# Side-chain swaps in an antibody Fv against a bacterial PIN domain-containing protein

The target, a bacterial PIN domain-containing protein: MRLLLDTHVLLWVRIDSPQLPVAFREAIADPDNIKLVSSITLAEVAVKRAVGKLRAPDDFAAGLESIGLDHLAFDHRHARTLDRLPLLHRDPFDRMLVAQAISEDVPFLTVDQHCLAYDVRTL

The starting Fv, with VH and VL each numbered sequentially: VH: EVQLVQSGAEVKKPGSSVKVSCKASGGTSNIYAISWVRQAPGQGLEWMGGIIATYGTTNYAQKFQGRVTITADESTSTAYMELSSLRSEDTAVYYCARRAYNPEYEHYYFDSWGQGTLVTVSS VL: NFMLTQPHSVSESPGKTVTISCTRSSGNIETRNVYWYQQRPGSAPTTVIYRTNLRPSGVPDRFSGSIDSSSNSASLTISGLKTEDEADYYCQSTDGGDQVKVFGGGTKLTVL

Predicted complex (target, then binder):
């Protein structure tokens, strides 16, 4: 199955953090699953790190492809879904990721309670 | 355990408005996400709309758009639903329901329901 | 924009198993969360299943939820039926895009 990872889940995978939920770790480790990383996640890290709101390694983007993750671009279909999405949460990056998960019809792996205010599928 | 306590039954004339309150108490008494659901006599449940209290953001069923207003006051842990231009078919029991955060699965569900408020619309 | 269709009533004997169906008219139910609510006469509803197959704390494990993709339906299964399980049961799902919540018509369970 195809899985969309949020930014913190991706960071936890990269550092093998014990904060990664067991269900997420098992799903990400399954070779039959396709693990998607959004271009919006890369933009979120760049923007939030520049303003001091997110801590991430300087080489965060450079290491992603080497660990077998697939890229998901944000496109016009995702933007149309975002346009219909009610404003339940203010973070535009989170809303864009939620819209991608809905449009792609895939689980969104997040522990962020603000993202979970949307009725989006997760594990 | 959280409890949602609603305001008392009301009798209203057609064309008037009603405002029902829903106060959370006990347990984790914060309101986070409140939905309003009604049930006409002998009928099923019907979702009217909801609010994310932290952002004040609302989402309404199309049937009620323009007639319903949902608000929340986090300082008093109270949500309100106001329905205007009342008709006899608005006679129903009105429930509030809180959507909970589930720490095990990082997913929200209705963990508490108010006792219901009967609104009777008659001449 | 979709509908959820439930049988109007089901009945079964104490100790037996009952299954209540919830069929989605459009959109793939497999990719959506499904919720189940129990409402006893004169009482507010309570949640018995969330996220298709999960139980809130305090709900007995004899309550279970499942999906059948081929019929585009969800099911609530109650095993070891007790007289206290006699209630109305509603399924609910959400339009993914606009987050509008839709209830099924409800099913009256009679335990005879």

All structures and binding effects described here were computed, and none of these antibodies was made or measured in a laboratory.

## Trial 1: VL G96R

VL G96, in CDR-L3, was replaced by a long, positively charged arginine. The starting design could not be placed reliably on the target, so the glycine had no known partners. The variant ranked worse than the start. Its placement was also uncertain, leaving no contacts to explain the result.

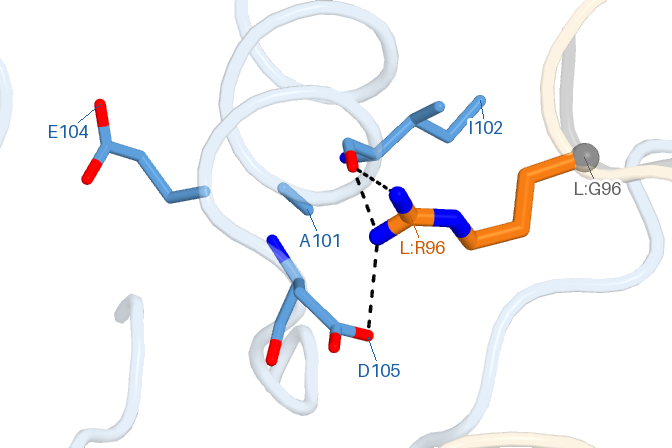
VL G96R, with the old residue in gray, the new side chain in orange and target A101, I102, E104 and D105 in blue. Each close-up shows one of several predicted models, with close polar atoms joined by dashes; the text counts only contacts that most of the models share.

## Trial 2: VL T31A

In CDR-L1, alanine removed the hydroxyl and a methyl group from VL T31, whose contacts were unknown. The predicted effect was negative. No dependable binding geometry emerged, so the idea that the hydroxyl mattered could only be a guess.

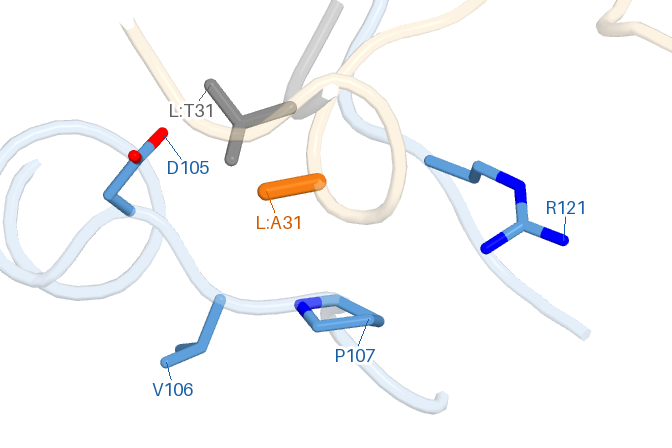
VL T31A, shown with target D105, V106, P107 and R121.

## Trial 3: VL Q99E

Glutamate kept the shape of VL Q99 in CDR-L3 while adding a negative charge. No partners could be assigned to the glutamine. This swap ranked worse, and with the complex still unresolved, the cost could not be traced to any target residue.

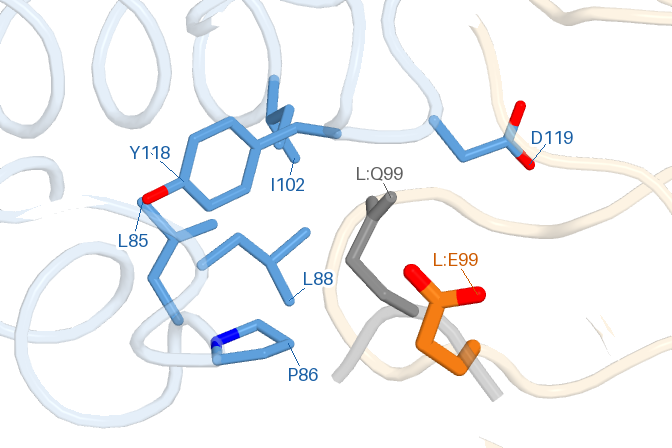
VL Q99E among target residues including P86, L88, Y118 and D119.

## Trial 4: VH Y108D

VH Y108, a CDR-H3 tyrosine with no established contacts, became aspartate. The effect on predicted binding was negative. The Fv again lacked a trustworthy position on the target. Trading a broad ring for a small charged group may have removed useful surface, but no contacts were available to confirm that.

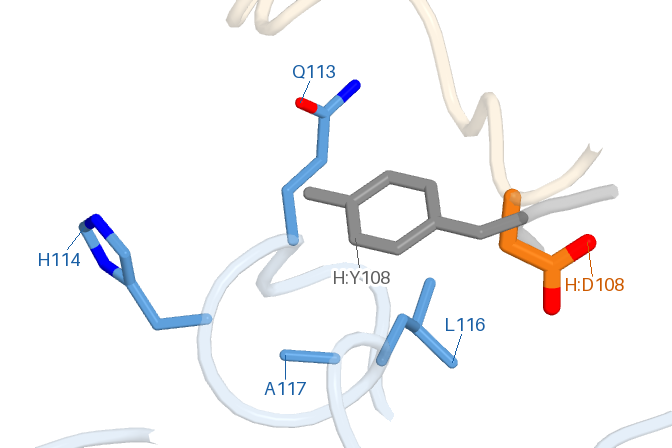
VH Y108D with target Q113, H114, L116 and A117.

## Trial 5: VL G97T

Threonine put a small, branched, polar side chain at VL G97 in CDR-L3, where the glycine's surroundings were undefined. The design ranked worse. Its docking remained too uncertain to suggest a cause, and the start was still the best design so far.

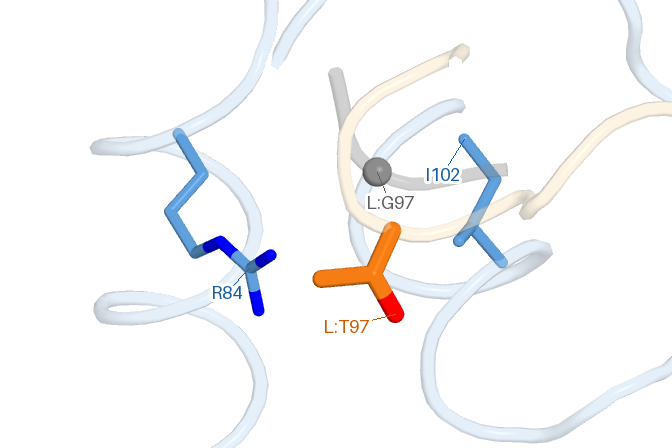
VL G97T beside target R84 and I102.

## Trial 6: VL G97V

Valine put a small, branched, nonpolar side chain at the same VL G97, which had no assignable contacts. This variant ranked far better and became the best design so far.

The Fv now adopted a well-defined position, with VL V97 resting against T81 and R84 in a helical part of the target. Valine and threonine have nearly the same shape, and both restrict a backbone more than glycine does, so loop stiffening alone was an unlikely explanation. More probably, the site favored a wholly nonpolar group against the methyl of target T81 and the hydrocarbon stretch of target R84, where a hydroxyl would be costly to bury.

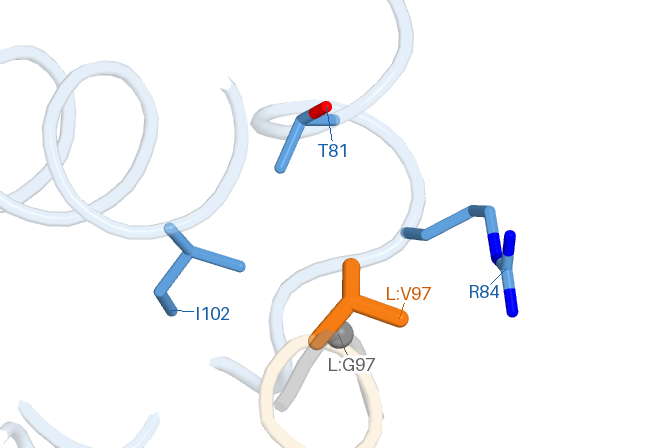
VL G97V beside target T81, R84 and I102.

## Trial 7: VH E106D

With VL V97 carried forward, VH E106 in CDR-H3 was shortened to aspartate. The glutamate had leaned on target V111. The ranking hardly moved, and the swap was not kept.

Aspartate found no lasting partner. The hydrogen bond from VH Y55 to target H89 also disappeared, as did the contact between VL Q99 and target L88. These interactions apparently contributed little on balance, and an acidic residue may have been an indifferent match for target V111 at either length.

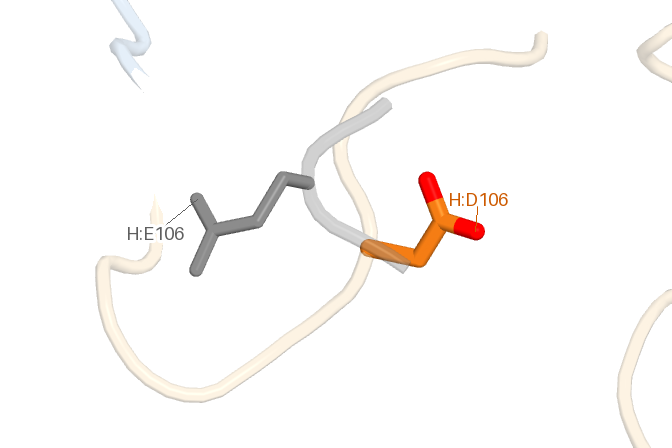
VH E106D, with the old binder laid onto the new pose and no target residue near enough to draw.

## Trial 8: VH N59D

VH N59 in CDR-H2, which lay against target P86, was changed to its acidic counterpart, aspartate. The predicted effect was negative.

The proline contact survived, and hydrogen bonds appeared from VL R51 to the target L123 backbone and from VL T94 to target D119. However, VH Y55 lost its bond to target H89, VL V97 left target T81, and VL Q99 left target L88. A charge beside the nonpolar proline ring may have been unfavorable enough to shift the wider interface.

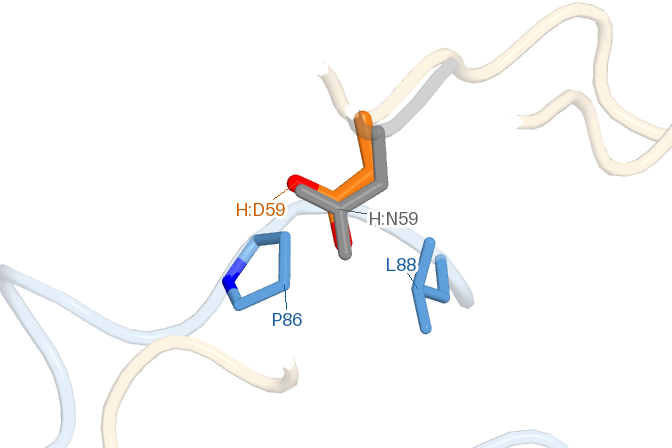
VH N59D near target P86 and L88.

## Trial 9: VH E106L

Leucine replaced VH E106, removing the charge from the side chain that touched target V111. The result ranked better and took over as the best design so far.

Leucine met the same valine, while VL Q99 lost contact with target L88. Since shortening the acid had made little difference, the likely gain came from matching the chemistry: leucine could cover a hydrophobic spot without drawing a carboxylate away from water.

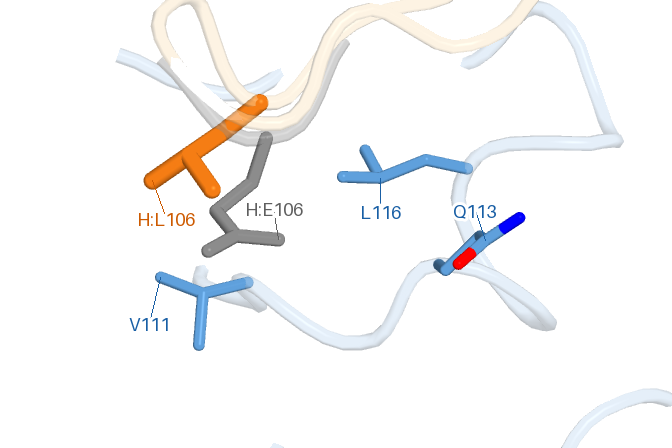
VH E106L with target V111, Q113 and L116.

## Trial 10: VH T57I

VH T57 in CDR-H2 sat against target L87 and hydrogen-bonded to its backbone. Swapping it for isoleucine, in the design carrying VL V97 and VH L106, had a negative predicted effect.

Isoleucine touched both target L87 and L88, but the hydrogen bond was gone and VH Y55 no longer reached target L88. The added nonpolar contact probably could not repay those losses. Even a leucine-rich loop has backbone groups that need polar partners.

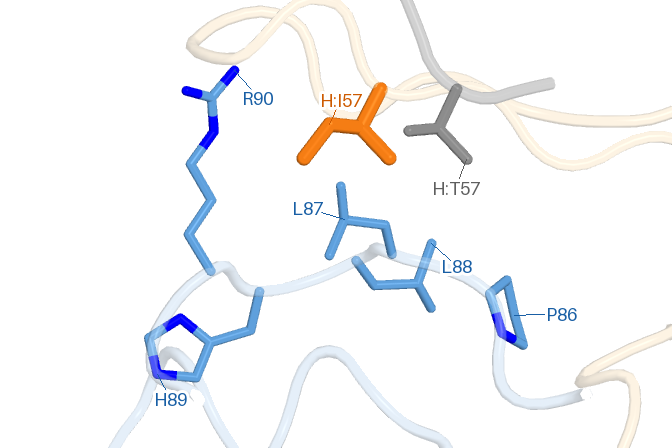
VH T57I alongside target residues P86 through R90.

## Trial 11: VL R51L

In the best design so far, VL R51 of CDR-L2 formed a hydrogen bond with the backbone of target L123. With leucine in its place, the Fv ranked worse.

Leucine made no persistent contact with the target, although VL Q99 regained target L88 elsewhere. The position seemed to need arginine's reach and hydrogen-bond donors, both of which leucine lacks.

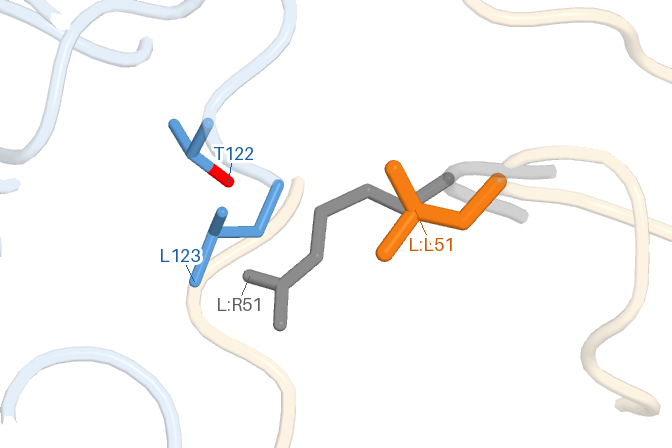
VL R51L with target T122 and L123.

## Trial 12: VL T31S

Serine trimmed a methyl group from VL T31, which had both pressed against target D105 and hydrogen-bonded to it. The predicted effect was positive, making this the best design so far.

Serine kept the hydrogen bond without the close packing, and neighboring VL R32 lost its salt bridge to target D105. Those losses did not readily explain a gain. One possibility was that the hydroxyl was useful while the methyl crowded the carboxylate. That would also fit the poorer result with alanine, although alanine was tried before the Fv had a reliable placement.

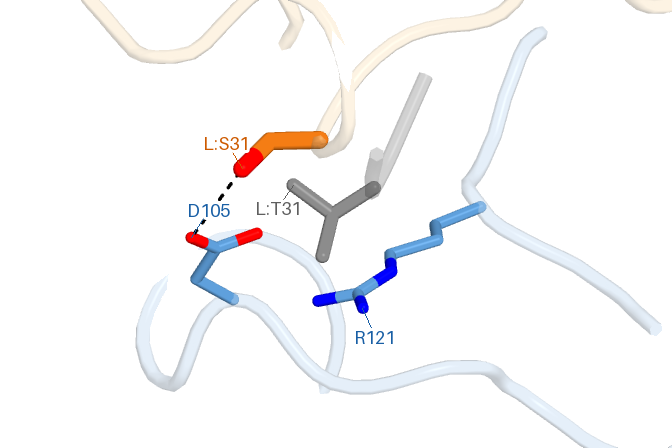
VL T31S next to target D105 and R121.

## Trial 13: VH S29A

With VL S31 retained, alanine replaced VH S29, a CDR-H1 residue that had no consistent contact with the target. The predicted effect was essentially neutral, and serine stayed. Alanine did not engage the target either, which probably explained why the hydroxyl was dispensable here.

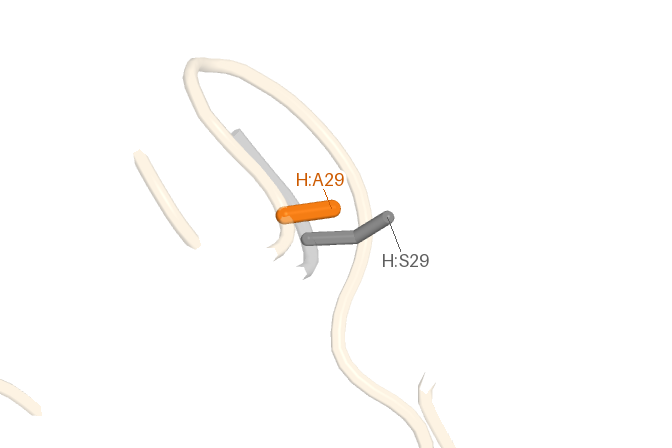
VH S29A, with no target residue close enough to be shown.

## Trial 14: VL G96D

VL G96 only grazed target I102 in the best design so far. An aspartate there ranked about the same and was not adopted.

The new side chain made fuller contact with target I102 but brought its negative charge near target D105. VL R32 recovered its salt bridge to that aspartate, VL T94 hydrogen-bonded to target D119, and VL S31 traded its bond to target D105 for contact with target R121. Meanwhile, VL V97 lost target T81, and the salt bridge between VL D98 and target R84 broke. The gains and losses plausibly canceled.

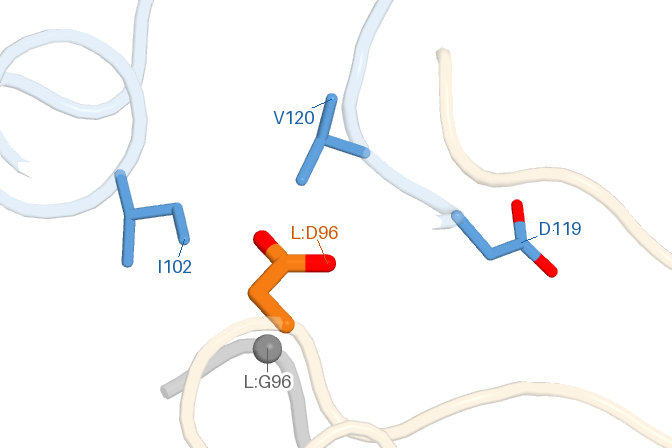
VL G96D with target I102, D119 and V120.

## Trial 15: VH Y101T

The ring of VH Y101 in CDR-H3 lay against target Q113 and L116, and this trial exchanged it for the smaller threonine. The variant ranked worse.

Threonine held no stable contact, probably because it was too short to reach that helical surface. A new contact between VH R99 and target A117, and a salt bridge from VL R32 to target D105, apparently did not compensate.

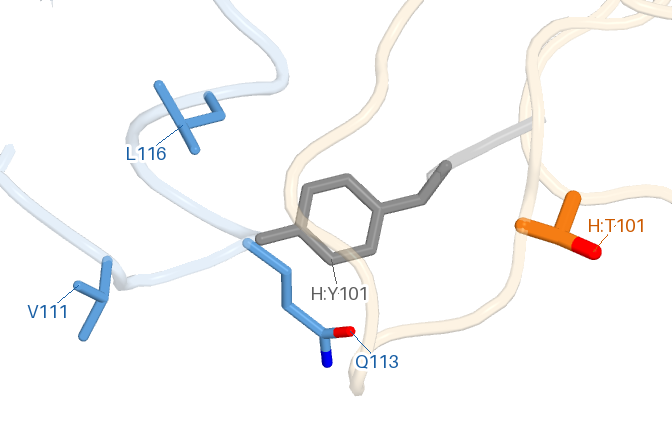
VH Y101T, shown with target V111, Q113 and L116.

## Trial 16: VL N33Y

VL N33 in CDR-L1 hydrogen-bonded to target D119 and to the backbone of target V120. Replacing it with a bulky tyrosine left the ranking roughly unchanged, so asparagine remained.

Tyrosine reached farther along the target, lying against R121 and bonding to both the side chain and backbone of T122. VH Y108 gained a hydrogen bond to target Q113, and VL R32 met target I102 and D119. However, VL Y35 lost both its bond and its packing with target D119. One set of interactions seemed to have replaced another of similar worth.

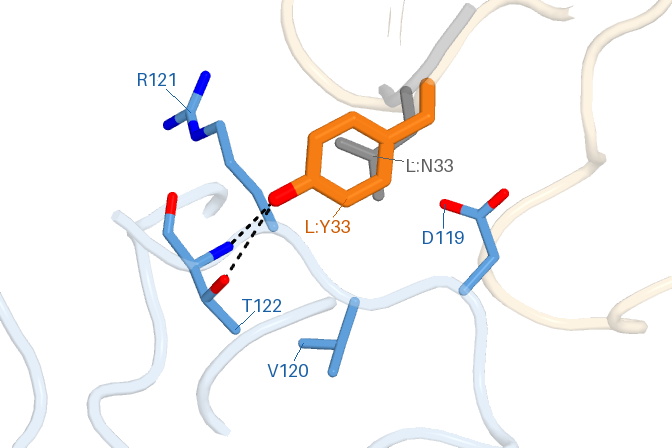
VL N33Y alongside target D119, V120, R121 and T122.

## The best design and what the target favors

The best design overall came from trial 12. It combined VL G97V, VH E106L and VL T31S, ranked far better than the start, and had a confidently predicted interface.

Its sequence: VH: EVQLVQSGAEVKKPGSSVKVSCKASGGTSNIYAISWVRQAPGQGLEWMGGIIATYGTTNYAQKFQGRVTITADESTSTAYMELSSLRSEDTAVYYCARRAYNPEYLHYYFDSWGQGTLVTVSS VL: NFMLTQPHSVSESPGKTVTISCTRSSGNIESRNVYWYQQRPGSAPTTVIYRTNLRPSGVPDRFSGSIDSSSNSASLTISGLKTEDEADYYCQSTDGVDQVKVFGGGTKLTVL

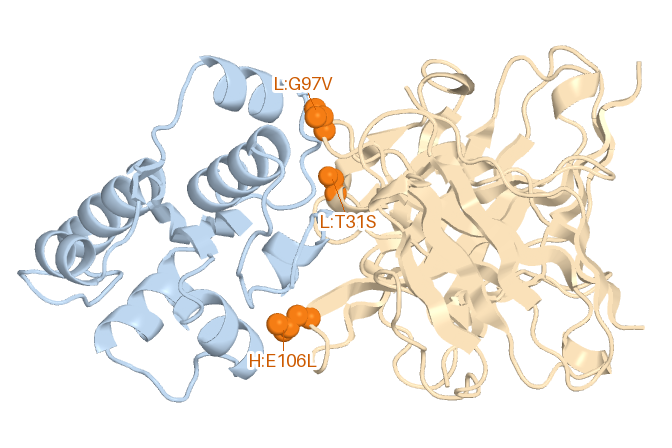
The whole final complex, with the target in pale blue, the binder in pale orange and the side chains that differ from the start as orange spheres.

The predictions favored nonpolar side chains at two positions. Valine at VL 97, against target T81 and R84, gave the only large gain. Leucine at VH 106 outranked glutamate and touched target F24 and V111 in the final model. Aromatic rings were preferred at VH 101 and 108, which together covered target Q113, L116 and A117, while VH R99 bonded to the target A117 backbone.

Along the target loop from P86 to R90, the modelled interface mixed packing with polar contact. VH I52 and Y55 covered target L88, a neutral VH N59 met target P86, and the hydroxyl of VH T57 held the target L87 backbone.

Elsewhere, the predictions favored polar groups of the right length: serine at VL 31 for target D105, and arginine at VL 51 for the target L123 backbone. VL N33, Y35, T94 and Q99 surrounded target D119, and VL D98 paired with target R84.

The predictions argued against replacing the backbone-bonding side chains at VH 57 and VL 51 with hydrocarbons, shrinking the CDR-H3 tyrosines at VH 101 and 108, or placing an acid at VH 59. Without a reliable structure to show why, they also disfavored threonine at VL 97, alanine at VL 31, arginine at VL 96 and glutamate at VL 99. Overall, they favored covering the target's nonpolar patches with uncharged side chains while preserving hydrogen bonds to its loop backbones.